# A helical minibinder against a DUF1987 domain

The surface that the binder covers is mostly helical, with loops at its edges. It combines a patch of aromatic and aliphatic side chains with several serines and a run of acidic residues. It belongs to a DUF1987 domain-containing protein from a Bacteroidales bacterium, and the sequence shown may be a single domain of that protein.

Target sequence: MKDLRIEGTKYTPEIIFDCTNKHFSISGNSRPENADAFFKEVFNWFEINGEEVMKLDAVGLIIDLEYFNSSSSKQILNILYKLEYLNPNNTVIKWYYDDEDEEILDAGKEFEEVTSLSFEFHKKR

Starting binder, 91 residues: QLTEAQQEILNELFEIFIEFARAVRQFKKAVEKLERRGEHNEELREILRELEEIVKIMKEMHKALYDEFLEENDREDRDSRRRRRRRRRRR

This is the structural model for those sequences.
Amino acid sequence: MKDLRIEGTKYTPEIIFDCTNKHFSISGNSRPENADAFFKEVFNWFEINGEEVMKLDAVGLIIDLEYFNSSSSKQILNILYKLEYLNPNNTVIKWYYDDEDEEILDAGKEFEEVTSLSFEFHKKR
Amino acid sequence: QLTEAQQEILNELFEIFIEFARAVRQFKKAVEKLERRGEHNEELREILRELEEIVKIMKEMHKALYDEFLEENDREDRDSRRRRRRRRRRR
């Protein structure tokens, strides 16, 4: 029962996975020099806490990214696959987008199409 | 659950898909910019429609492959369970 808390930078997102408070978020910008290395901590967290995630009656993953590159897209997809495996029926992806940024909205739709997870699209502003 | 090899294949296909979809969106913006200036071109619109159809096909292909990998893995799990039941019955 251990939170994941990664502080955001100009190049890497803030990540909070907190089963106790049912708060799951990825926010900010994602363009790490080595996406595998940055996201390894996230997947290690799933290894340790996967059974706890399975037991949750609700997983609302907030994705609120201003920008992400293609290597981050692969890592986001892998996180979605992990949630689909662990708790498909109680997981909702809460995808935030700025109305002026059609690219972020369109990207969320692309993730929705290639997974079986439920998505909610939340307009900012 | 996906194997490591299956996940790698899906990741590479997704990267191709997302980069192509992004390029199509940029092309669409360029066509719309010309139209705002009064420069309508039916051939550009047809090209855009064709590109958008390819994006749709790529999404369908990715999802179909993902589903096929899960079906294959589920079949292997069922076969493994049947083999374990047969061994216990013979003991």

In the starting complex, the binder's first helix runs from the target's Y81 and N78, past K74 and S70, to the acidic E103, D106 and E110. Along the way, binder F14 rests against target S73, L77, F111 and V114. The second helix lies against target Y81, E84, E113 and V114.

All structures and binding outcomes here are computational predictions, not measurements. Each round makes one mutation in the parent sequence, the best design up to that point, and is judged against it.

## The first helix and the N-terminal loop

Round 1 makes N11S in the first helix, where the asparagine packs against target K74 and hydrogen bonds to target N78. Computed binding goes up sharply, and the variant becomes the parent sequence. Serine keeps both interactions. Elsewhere, binder Q7 gains contact with target Y81 and binder F14 with target E110, while a few contacts lapse, including the salt bridge from binder E15 to target K74. The shorter side chain may let the helix settle more comfortably.

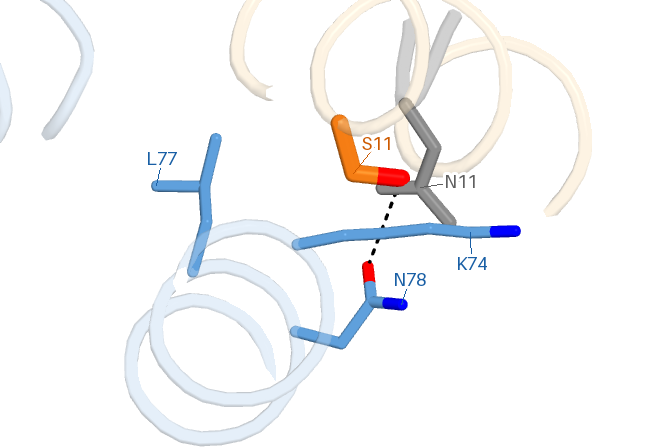
N11S beside target K74, L77 and N78, with the old side chain in gray, the new one in orange and target residues in blue. In every panel, a dashed line is a polar contact in that particular model; only those that persist from model to model count as bonds in the text.

In round 2, E19A shortens a glutamate that rests on target S70. Predicted affinity is essentially unchanged, and the parent stays. Alanine only grazes S70, which suggests that the glutamate's contact adds little.

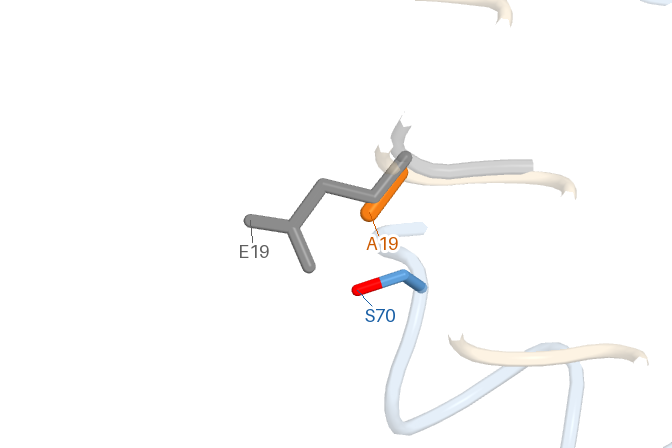
E19A with target S70.

Round 3 returns to position 11 with S11A, removing the hydroxyl from a serine that touches target K74 and hydrogen bonds to target N78. Computed binding holds level, and serine is retained. Alanine merely brushes K74, L77 and N78, so the hydrogen bond appears dispensable. Small size, which serine and alanine share, is the likelier advantage over asparagine.

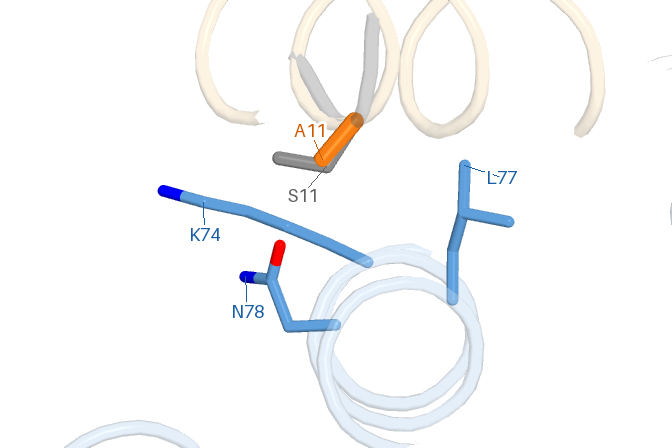
S11A with target K74, L77 and N78.

Round 4 introduces L2Y in the N-terminal loop, where leucine lies against target Y81. The mutation is predicted to impair binding severely and is discarded. The tyrosine finds no stable contact with the target. Leucine probably covers the Y81 ring in a way that a larger, more rigid side chain cannot.

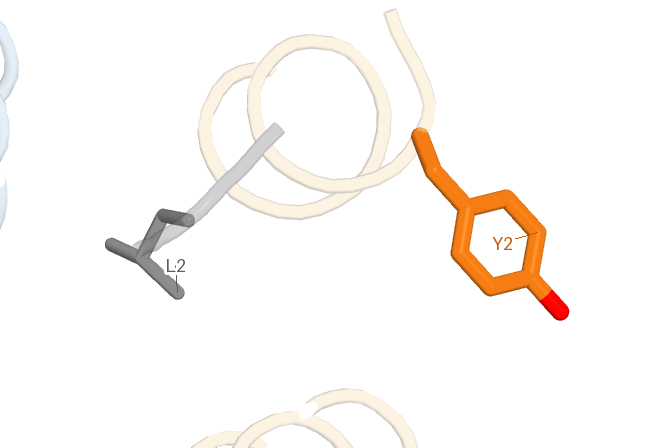
L2Y with the two binders superimposed and no target residue near enough to draw.

Round 5 tests E15H, replacing a first-helix glutamate that packs against target S70, S71 and K74. Predicted affinity is lower, so glutamate stays. Histidine still touches both serines and hydrogen bonds to S70, but it loses K74. An acidic side chain plausibly suits the neighborhood of that lysine better, even without a steady salt bridge.

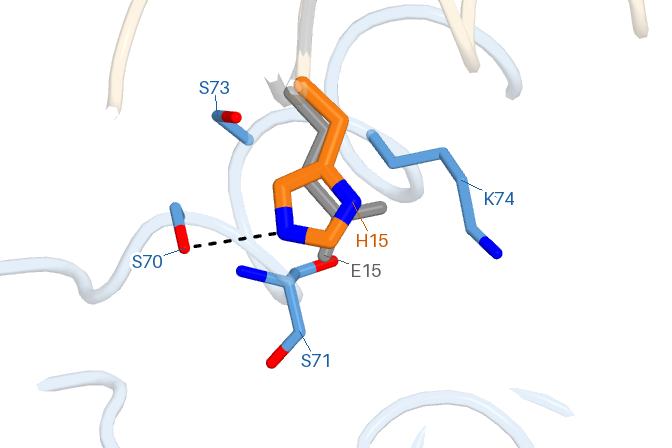
E15H with target S70, S71, S73 and K74.

## The second helix at target V114

Round 6 makes H62I, at a histidine that sits against target V114. By the model, this variant is more likely to bind, and it becomes the parent sequence, now carrying N11S and H62I. Isoleucine packs on the same valine, and binder S11 gains contact with target L77. A branched hydrocarbon is probably a better partner for valine than a polar imidazole ring.

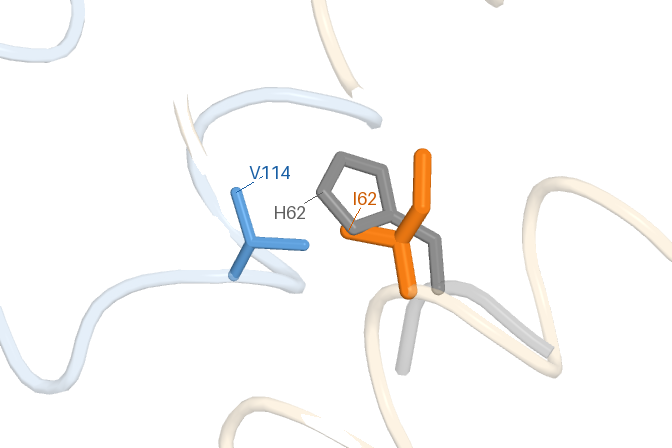
H62I with target V114.

## Along the first helix

In round 7, E4I replaces a glutamate that only skims target K82. Computed binding hardly moves, and the mutation is not kept. Isoleucine makes no lasting target contact, consistent with a position outside the working interface.

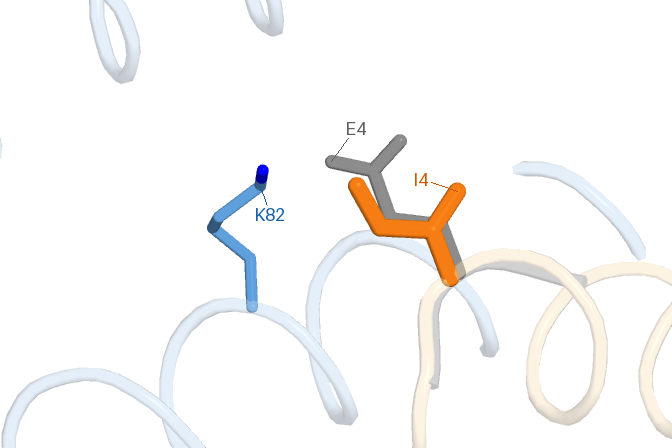
E4I with target K82.

Round 8 tries Q7V, where the glutamine leans on target Y81. Predicted affinity stays about the same, leaving the parent in place. Valine also packs on Y81, so this contact seems to need some side-chain surface but not the amide.

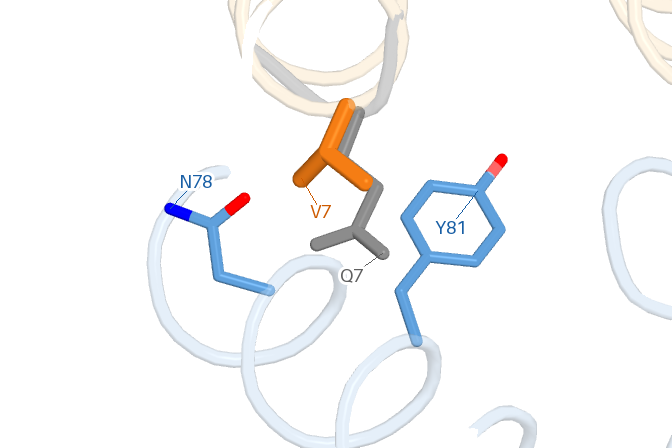
Q7V with target N78 and Y81.

Round 9 makes I18M, at an isoleucine touching target S70. The variant is about as likely to bind, by the model, and is set aside. Methionine reaches target S73 as well as S70, while binder S11 loses contact with target L77. Extra nonpolar contact with a small polar residue may be worth little.

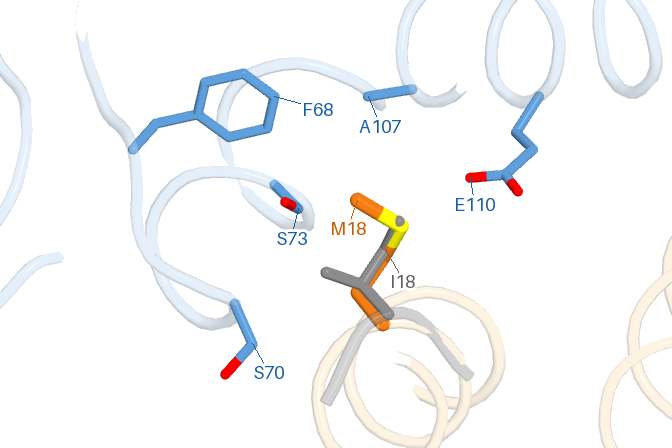
I18M with target F68, S70, S73, A107 and E110.

Round 10 introduces F17L, replacing a phenylalanine that packs against target E110. Computed binding goes down steeply, and phenylalanine stays. The model cannot place the variant on the target with confidence, so there are no new contacts to interpret. The ring may cover the glutamate's aliphatic stem or brace the binder's own helices, but its contact with E110 alone does not explain so large a loss.

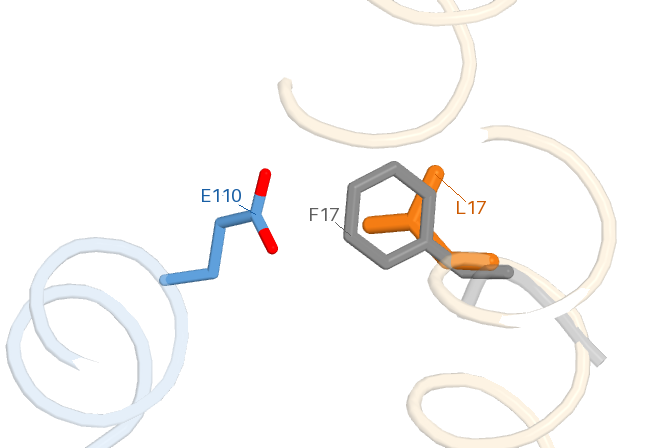
F17L, overlaid on the parent's pose, with target E110.

## The acidic patch and neighboring loop

Round 11 tests K59N in the second helix, where the lysine lightly touches target E110 and E113. Predicted affinity is little changed, and lysine is retained. Asparagine packs against both glutamates, while binder R25 loses its salt bridge to target E103. Despite the acidic surroundings, position 59 does not appear to need a positive charge.

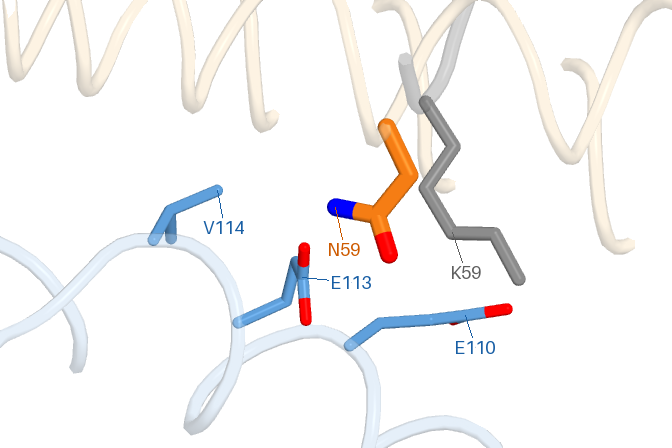
K59N with target E110, E113 and V114.

In round 12, R25Y replaces a first-helix arginine that packs against target E103 and forms a salt bridge with it. The variant is far less likely to bind, by the model, and is dropped. The binder adopts a different pose, with the tyrosine against target E110, E113 and V114. A long, positive side chain probably helps hold the helix in register over the acidic patch. The E103 bridge is unlikely to be the whole reason, since it lapses without net cost in round 11.

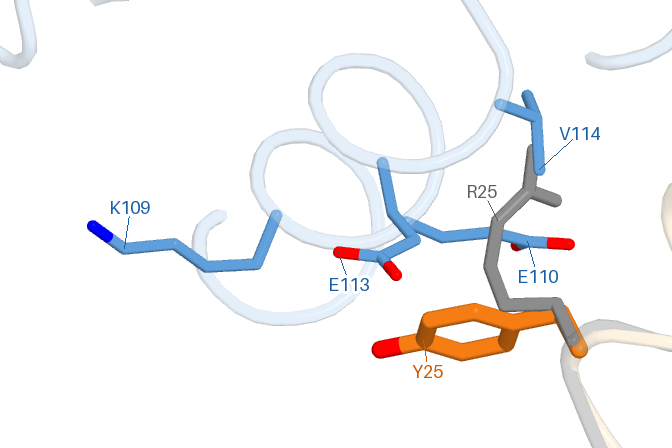
R25Y, with the two binders superimposed, beside target K109, E110, E113 and V114.

Round 13 repeats E19A in the current parent, where the glutamate has only glancing contact with target S70. Computed binding is again level, and the parent stands. Alanine's contact is just as faint, so this side chain seems to matter little in either background.

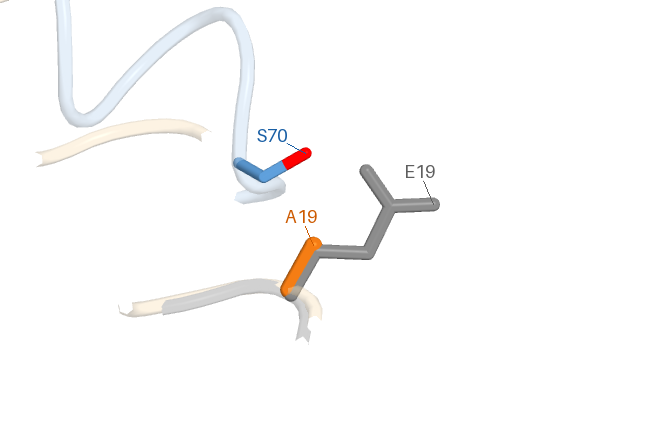
E19A in the later parent, with target S70.

Round 14 makes A21Q, at a first-helix alanine with no regular target contact. The mutation is predicted to improve binding and joins N11S and H62I in the parent sequence. Glutamine hydrogen bonds to target E110. Its length and amide group apparently let it reach a carboxylate that alanine cannot engage.

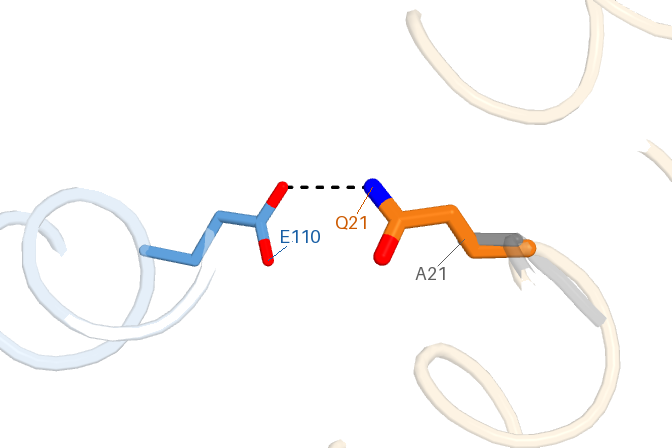
A21Q with target E110.

Round 15 tries R22H, at an arginine that hydrogen bonds to the backbone of target F68, in a loop. Predicted affinity is about equal, and arginine is kept. Histidine has no steady contact with the target, implying that this peripheral hydrogen bond contributes little.

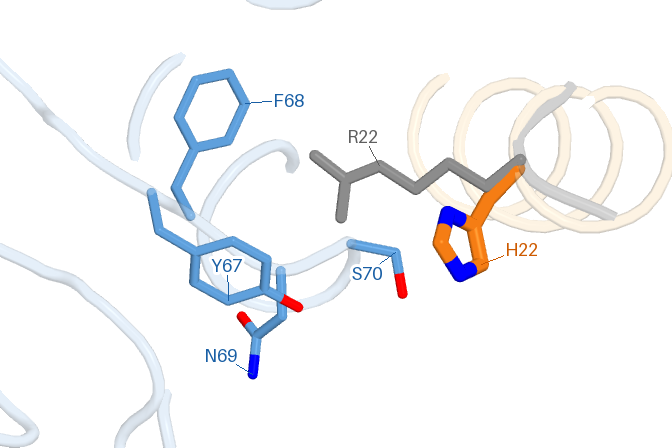
R22H with target Y67, F68, N69 and S70.

In round 16, K29F replaces a lysine that forms a salt bridge with target E103. Computed binding shows no real change, and the parent stays. Phenylalanine does not engage the target. The lost bridge lies at the rim, where water would likely weaken it, and binder R25 remains available to the same acidic patch.

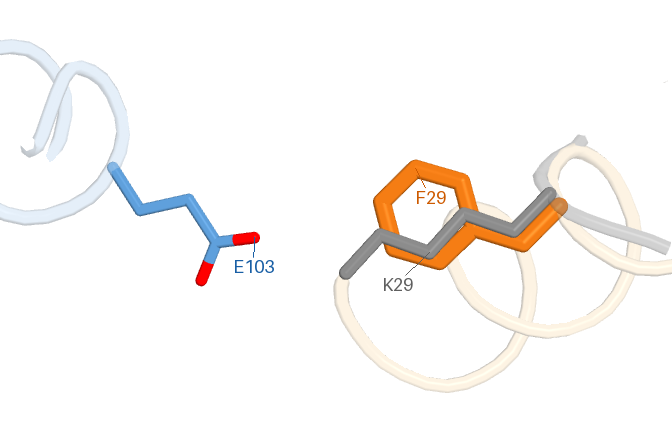
K29F with target E103.

## The C-terminal end

Round 17 makes R89Y near the end of the second helix, where the arginine has no persistent target contact. Predicted affinity is much the same, and the mutation is not adopted. Tyrosine likewise stays clear of the target, as expected of a position away from the interface.

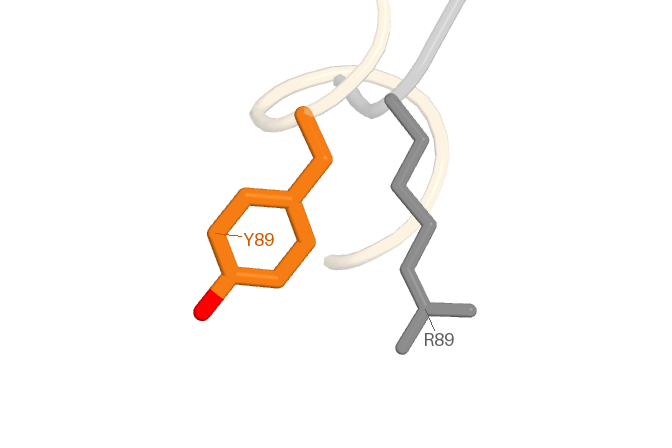
R89Y, with no target residue near enough to draw.

## What the target asks of a binder

The best design carries N11S, H62I and A21Q. Its predicted affinity is far higher than that of the starting binder, and its interface is modelled with confidence.

Final sequence: QLTEAQQEILSELFEIFIEFQRAVRQFKKAVEKLERRGEHNEELREILRELEEIVKIMKEMIKALYDEFLEENDREDRDSRRRRRRRRRRR

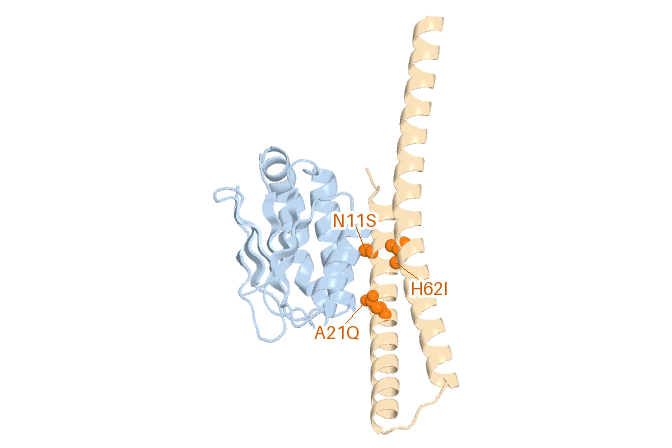
The final complex, with the target in pale blue, the binder in pale orange and the side chains that differ from the start as orange spheres.

The predictions favor nonpolar cover for the target's hydrophobic patch, with binder L2 on target Y81 and binder I62 on target V114. Binder F14 sits centrally against target L77, F111 and V114, while binder L10 and Y66 also contact target Y81. These three are never mutated, so their importance is inferred from the structure alone.

Near target K74 and N78, the model prefers a small residue, serine or alanine, at binder position 11, and glutamate over histidine at 15. At the acidic patch, it favors a phenylalanine at binder position 17 and a hydrogen-bonding glutamine at 21, both facing target E110, along with an arginine at 25 reaching target E103 and D106.

Binder positions 4, 7, 18, 19, 22, 29, 59 and 89 tolerate the substitutions tried, with no clear predicted gain. The changes to avoid, by the model, are histidine at 15 and, above all, tyrosine at 2 or 25 and leucine at 17.